Designing a nanobody against DhaG

A leucine near the end of the DhaG chain sits in a helix, flanked by charged residues and close to an isoleucine-rich strand. This mix of oily and charged surface, on a protein from Bacillota, is the site for our nanobody. Nothing here has been measured: the structures and binding outcomes are all predictions.

The target: MINEDMVKKITSDLVSSLKPNKLTLDIAKKLLDKAENKAKEINIPVVIALVDEGGNLIAQHKMDDALLISVSLSLNKAYTSVATKMSTENLSELILPGKPLYTLENIKNITAVGGGIPIIINGNIVGAIGVSGGSVEEDILIAKSALEKI

The starting nanobody: EVQLVESGGGLVQPGGSLRLSCAASGFDVDVLGSAWFRQAPGKEREGVSGINNNGGSTYYADSVKGRFTISSDNAKNTVYLQMNSLRPEDTAVYYCARSWNSEASMRSPSGWDYWGKGTLVTVSS

A model of the two together, with the target as the first chain:
């Protein structure tokens, strides 16, 4: 007997199976827009980078007046998040002297500074977002805001 | 807005079972970590169990190992805590927490980005 709860579960499972298991360009553009909106709201010009599950750049936006160094840092934060499967904020706590991953910062393109977050769809890492341009706290806020519903 | 809503709390006798649910809304993507914390009267909030959405790794405090099971249903954006063999010392307000950090500490509430309002579990005769 199929009841209302079973219908909801079957419908939810079908919708979940239809979600892309990939960070598509369309999704990346939406994330960029949301991050920019938060950045504008708090008056912090940033660079925002989206990479796929292999660490390859999908899209990057540099807001007017954002710092030149933020182009490299946003990309590296996104890359680091995919490469380590963790946020760069979390990683920054693990690379301190005496911590498990202390020597990781010696690896090329690794940036253990908050502002990078892996993107997970249906339980799989499909890419990452990286934000750079404000304080570490501001970069993290902008990145998290992009991943929340408006 | 992001919301975490706990349910399933209540009064239960020692040895009984309860299943807590935490439904989340307001996210476009999955978060990396989910956890249950609890706070008994006069005590600090303590970590009970956690689950990492990036691989399903689980954590349990020593006091609940073997009795509690954490699980998730990503399609419903819901995390569960099955509590069996309940004891009076399990009495507390149980809070759901979510984090963008895969390694957020179960030893401290700091580092958890989102919190629910809590659900009361009372274990008594």
């Amino acid at each position: 007997m199929i009841n209302e709860d079973m219908v909801k579960k079957i419908t939810s499972d079908l919708v979940s199976s239809l979600k892309p298991n990939k960070l598509t360009l369309d999704i990346a553009k939406k994330l960029l827009d949301k991050a920019e909106n938060k950045a504008k709201e708090i008056n912090i010009p940033v660079v925002i980078a989206l990479v796929d599950e292999g660490g390859n750049l999908i899209a990057q936006h540099k807001m007017d007046d954002a710092l030149l160094i933020s182009v490299s840092l946003s990309l590296n934060k996104a890359y680091t998040s995919v490469a380590t499967k963790m946020s760069t904020e979390n990683l920054s706590e693990l690379i301190l002297p005496g911590k498990p991953l202390y020597t990781l910062e010696n690896i090329k393109n690794i940036t253990a500074v908050g502002g990078g977050i892996p993107i997970i769809i249906n339980g799989n890492i499909v890419g990452a977002i990286g934000v750079s341009g404000g304080s570490v706290e501001e970069d993290i806020l902008i990145a998290k805001s992009a991943l929340e519903k408006i | 807005e992001v919301q975490l809503v706990e349910s399933g709390g209540g009064l239960v006798q020692p040895g009984g079972s309860l299943r807590l649910s935490c439904a989340a809304s307001g996210f476009d993507v999955d978060v990396l970590g989910s956890a249950w914390f609890r706070q008994a009267p006069g005590k600090e909030r303590e970590g009970v169990s956690g689950i990492n959405n990036n691989g399903g790794s689980t954590y349990y405090a020593d006091s609940v190992k073997g009795r509690f099971t954490i699980s998730s249903d990503n399609a419903k954006n819901t995390v569960y805590l099955q509590m069996n063999s309940l004891r009076p010392e399990d009495t507390a307000v149980y809070y759901c927490a979510r984090s963008w950090n895969s390694e957020a500490s179960m030893r401290s509430p700091s580092g958890w980005d989102y919190w629910g309002k809590g659900t009361l579990v009372t274990v008594s005769s």

Numbering runs sequentially along each chain, without an antibody scheme. Each candidate makes one or more swaps in the incumbent, the best design so far, and is compared with it.

What happens with W100D, in the binder's CDR3 loop? Predicted affinity decreases. The tryptophan lies against the target's I117, K144 and L147, while the aspartate version cannot be placed reliably. A small, charged side chain is probably a poor substitute for a broad ring over oily residues.

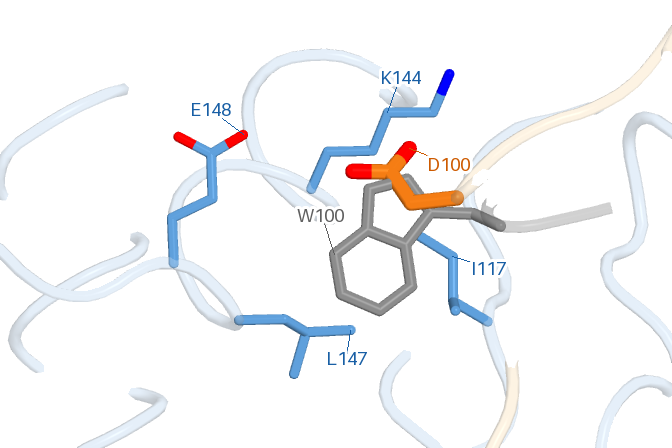
W100D, overlaid on the earlier pose, near target I117, K144 and L147, with the old side chain gray, the new one orange and target residues blue. Here and below, any dashes link polar atoms that lie close in one sampled model; the text follows the consensus of the predictions, so the two can differ.

How do D28Y, N54Q, S102Y and A104Q fare together? Computed binding goes down. In CDR1, D28 has a salt bridge to the target's K34 and a backbone hydrogen bond to its L147. In CDR2, N54 rests against target I125, while S102 and A104 in CDR3 only graze the surface. The candidate's placement is uncertain, and no single swap can be blamed.

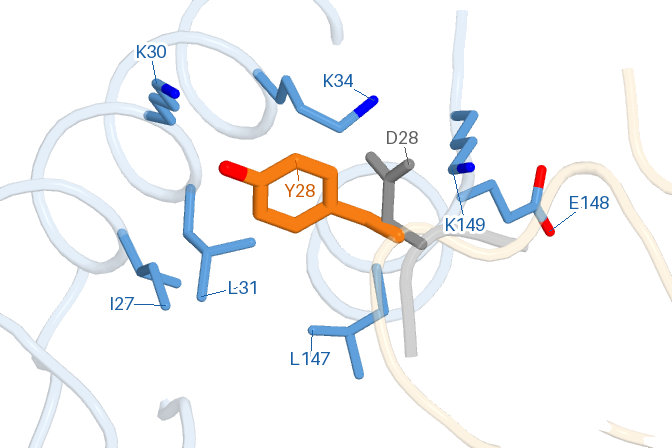
D28Y beside target L31, K34, L147 and K149.

What does Y114L do at the end of CDR3? It is predicted to impair binding. The tyrosine lies against the target's E148 and hydrogen-bonds to it. Leucine has no polar group to offer a glutamate, which may be why no dependable complex emerges.

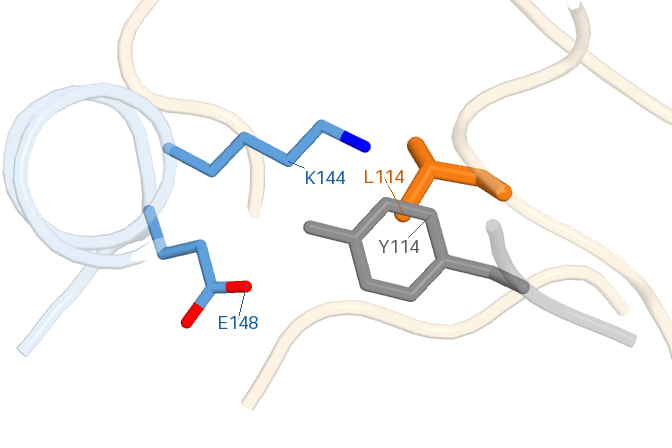
Y114L with target K144 and E148.

What about G26S, D30S, N101Q and E103D? Predicted binding is weaker. The binder's G26 and D30 pair backbone to backbone with target K149 and I120, respectively. N101 hydrogen-bonds to target S87, and E103 has no lasting contact. Without a trustworthy model of the candidate, we cannot tell which change matters.

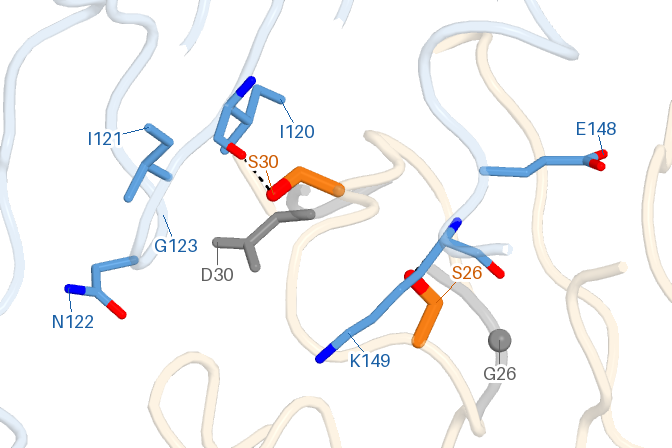
D30S and G26S near target I120, G123 and K149.

How does the binder respond to D28T, D30Y, N54S and N101P? Predicted affinity falls, and the binding arrangement is unresolved. Threonine cannot keep the salt bridge to target K34, and proline lacks the amide that meets target S87. Either could contribute, as could the bulk added beside target I120 or the shorter side chain by target I125.

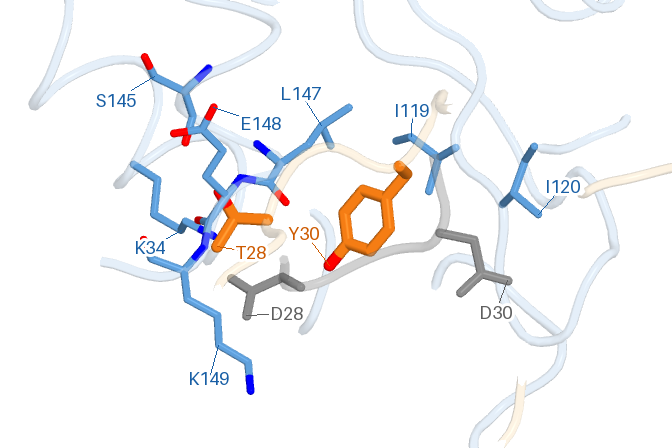
D30Y and D28T, overlaid on the earlier pose, near target K34, I120 and L147.

What follows from F27Y, N101L, A104T and D113L? Computed binding drops. F27 and A104 only skim the target, but N101 bonds to its S87 and D113 forms a salt bridge with its K144. Leucines can supply neither interaction. That is a plausible cost, though no firm structure is available to check it.

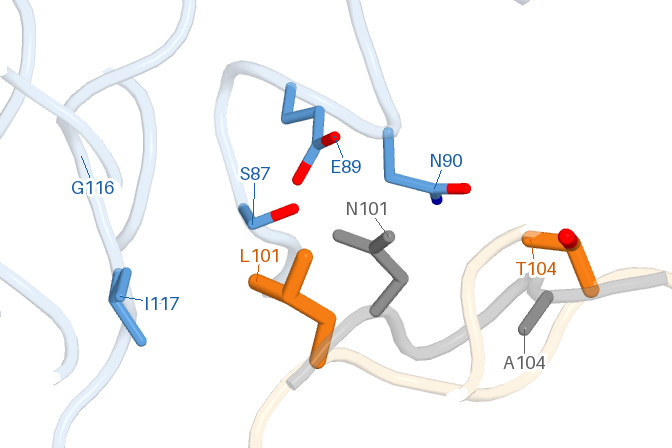
N101L and A104T, overlaid on the earlier pose, near target S87 and N90.

How does Y114D fare? Predicted binding weakens, and the nanobody finds no convincing position. The swap trades a hydrogen-bond donor for a negative charge beside the target's negative E148, so repulsion and loss of the ring are both likely costs.

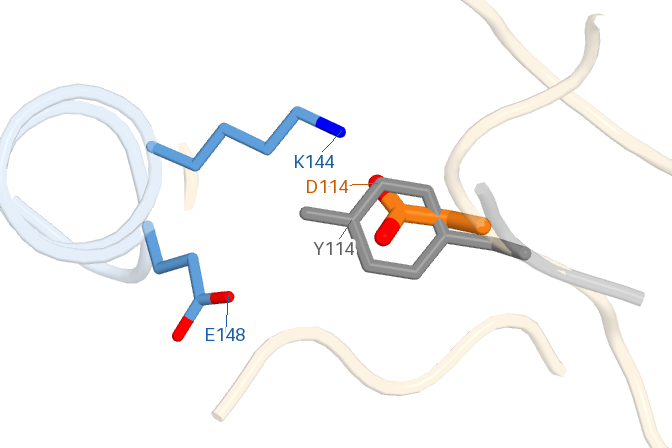
Y114D beside target K144 and E148.

What do F27Y, N53H, W100L and D113Q do together? They are predicted to impair binding. F27 and N53 sit at the fringe of the contact. Leucine keeps position 100 oily but offers less surface to target I117 and L147, and glutamine removes the charge facing target K144. The model is too uncertain to separate these effects.

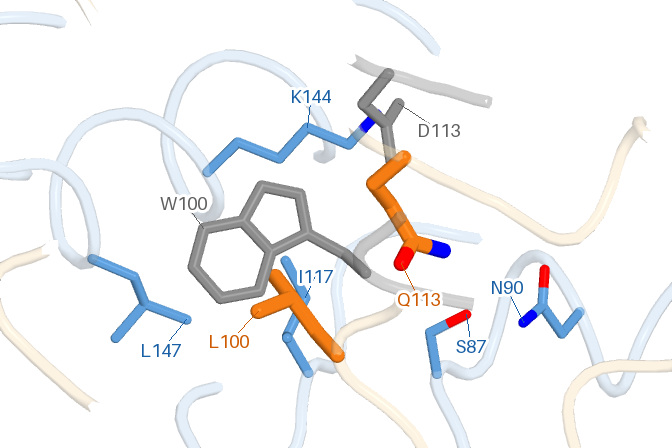
W100L and D113Q near target I117, K144 and L147.

What happens with G33T and N101S? Predicted affinity decreases, with no reliable placement. The binder's G33 has no regular target contact, though a branched side chain could strain CDR1. Serine can hydrogen-bond, but may be too short to meet target S87 and N90 as asparagine does.

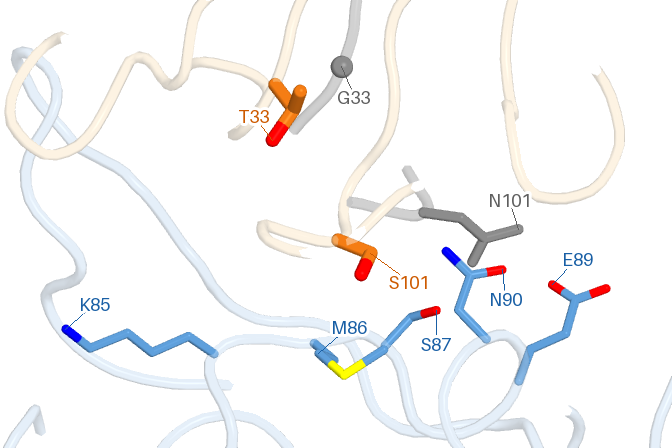
N101S and G33T, with target M86, S87 and N90.

And N101D alone? Computed binding goes down, and the complex is poorly defined. Aspartate is about the size of asparagine, but carries a charge and cannot donate a side-chain hydrogen bond. The patch around target S87 and N90, with E89 nearby, may prefer the neutral amide.

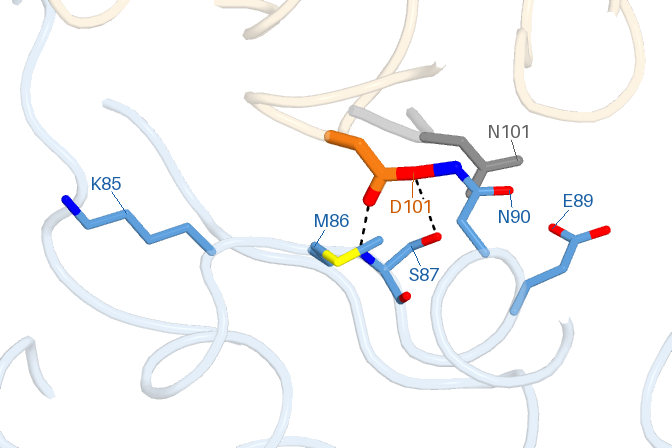
N101D among target S87, E89 and N90.

What comes of D30E and N53T? Predicted affinity increases, and this candidate becomes the incumbent. E30 keeps the backbone pairing with target I120 and the hydrogen bond to the backbone of G123, and adds one to the backbone of target N122. T53 brushes target I120 and G123, while the binder's S102 gains a backbone hydrogen bond to target N90. Glutamate's extra reach is an appealing explanation, but neither swap is tested alone.

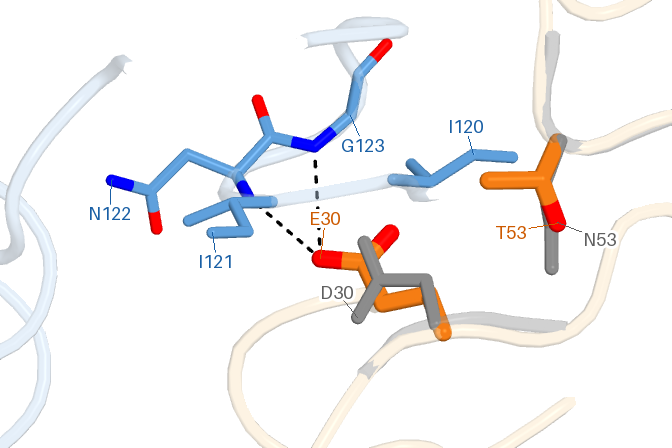
D30E and N53T beside target I120, N122 and G123.

How do D28Y, N52D, E103I and S108K fare? Computed binding goes up, and all four are carried forward. Y28 gives up the salt bridge but lays its ring against target L31, K34 and K149, keeping the backbone bond to L147. The other new residues make no sustained target contact. In CDR3, the bonds from positions 102 and 103 to target N90 disappear, and S105 makes one. The ring plausibly suits leucine and the carbon stems of lysines, yet D28Y also appeared in a rejected candidate, so its partners or the surrounding sequence matter.

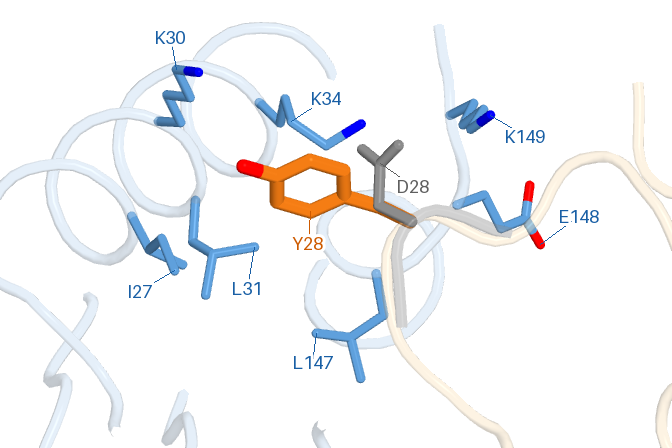
D28Y against target L31, K34, L147 and K149.

What does Y114D do in this incumbent? Predicted binding is far weaker, and no credible complex forms in the model. The tyrosine still bonds to target E148 before the swap, and the changes elsewhere evidently do not make an acid acceptable in its place.

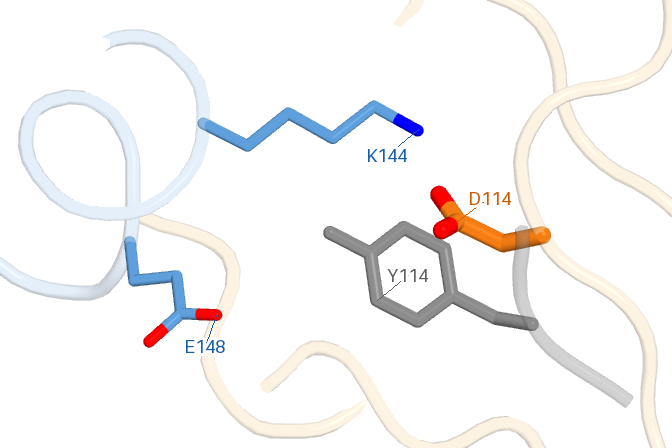
Y114D near target K144 and E148.

What about Y28F with Y114K? Predicted affinity decreases. F28 keeps the backbone bond to target L147 and touches more of the target, including I27 and K30. K114 replaces tyrosine's hydrogen bond and packing with a salt bridge to target E148. Both look reasonable, and the contacts do not explain the result. Losing the ring at 114 or the hydroxyl at 28 could be responsible.

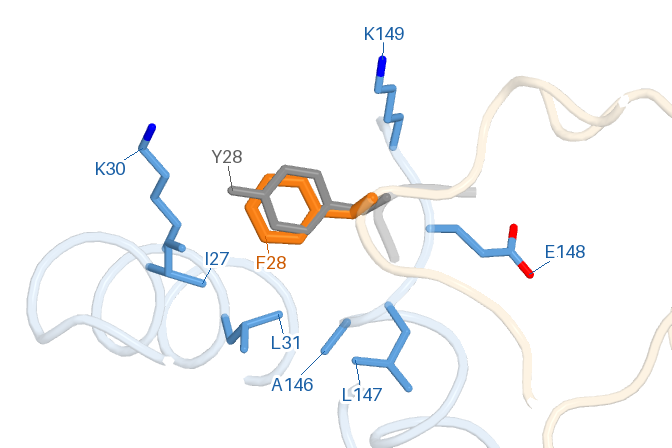
Y28F among target I27, K30, L31 and L147.

What happens with V29Y and N101D? Computed binding falls sharply. V29 nestles against target I119 and L147. The larger tyrosine also reaches target L31 and I121, and D101 hydrogen-bonds to target S87 and N90, but the whole binder shifts. Its V2 leaves target E148, G26 loses its pairing with target K149, and Y28 moves from target L31 to K19. Crowding at 29 may force the move, although N101D was already unfavorable alone.

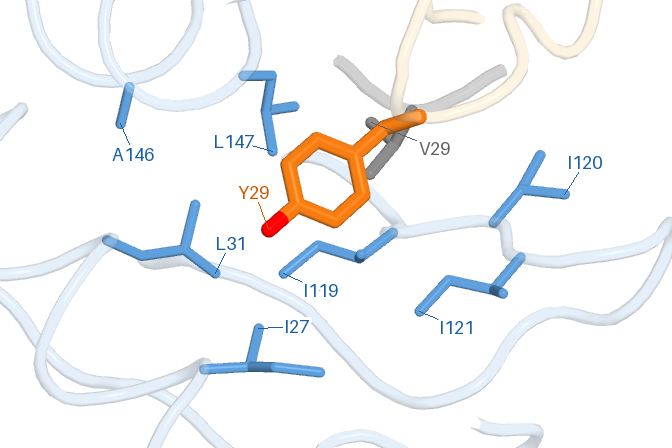
V29Y among target L31, I119, I121 and L147.

How does N54Y fare in CDR2? It is predicted to improve binding and joins the incumbent. The asparagine by now only grazes target G123 and I125. Tyrosine rests against target I125 and K85 and hydrogen-bonds to that lysine, while the binder's L32 and T53 settle against target P118 and I120, respectively. This swap stands alone, so it earns the credit, probably because a ring with a polar tip suits both an isoleucine and a lysine.

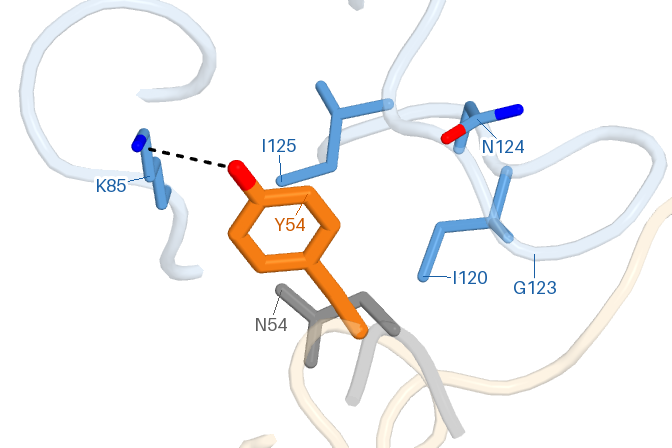
N54Y with target K85, G123 and I125.

What do Y28D, E30D, V31T and Y54N do together? Predicted affinity decreases greatly. D28 regains the salt bridge to target K34 but loses tyrosine's contacts with target K19, L31 and L147. N54 touches target I125 but not K85, and the binder's L32 leaves target P118. T31, like valine, only brushes target I120. D30 touches less of the target but still bonds to the backbones of N122 and G123, so those bonds do not require glutamate. Losing the two rings is a likely cause, though only position 54 has been tested separately.

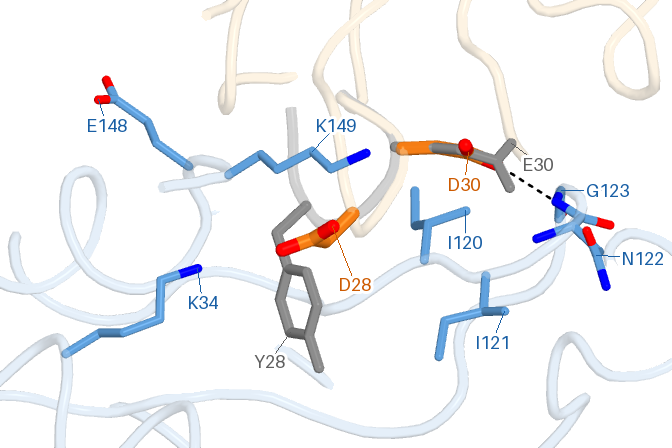
Y28D and E30D near target K34, I120, G123 and K149.

The best design overall carries D28Y, D30E, N52D, N53T, N54Y, E103I and S108K. Its predicted binding is far stronger than the starting nanobody's, and its interface is modelled with confidence.

The final sequence: EVQLVESGGGLVQPGGSLRLSCAASGFYVEVLGSAWFRQAPGKEREGVSGIDTYGGSTYYADSVKGRFTISSDNAKNTVYLQMNSLRPEDTAVYYCARSWNSIASMRKPSGWDYWGKGTLVTVSS

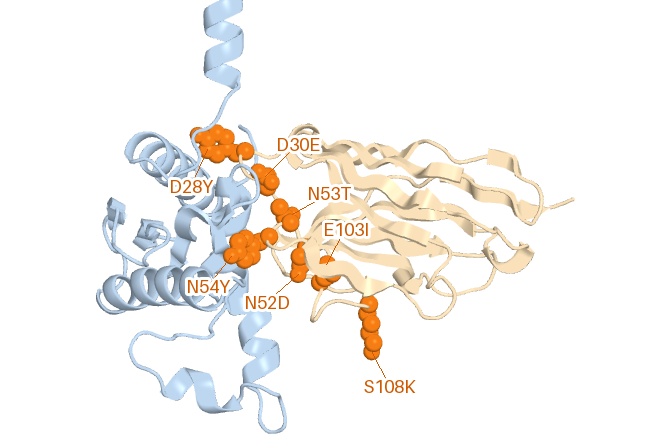
The final complex, with the target pale blue, the binder pale orange and side chains that differ from the start as orange spheres.

What does this target want from a binder? The predictions favor a CDR1 whose backbone pairs with target K149, L147 and I120 through G26, Y28 and E30. They favor a compact oily residue at 29 against target I119 and L147, and tyrosine at 54 between target K85 and I125. Tyrosine at 28, over target L31 and K149, and glutamate at 30, along the target's I120 to G123 turn, also belong to the preferred design, though their gains come only in combination with other swaps.

In CDR3, the predictions favor tryptophan at 100 over target I117, K144 and L147, a neutral asparagine at 101 by target S87 and N90, and tyrosine at 114 against target E148. Aspartate at 113 supplies a salt bridge to target K144, although its value is never isolated. The computed results argue against aspartate at 100, 101 or 114 and leucine at 114, and suggest caution with bulk at 29. Here, a new salt bridge or an extra contact is not enough by itself to predict stronger binding.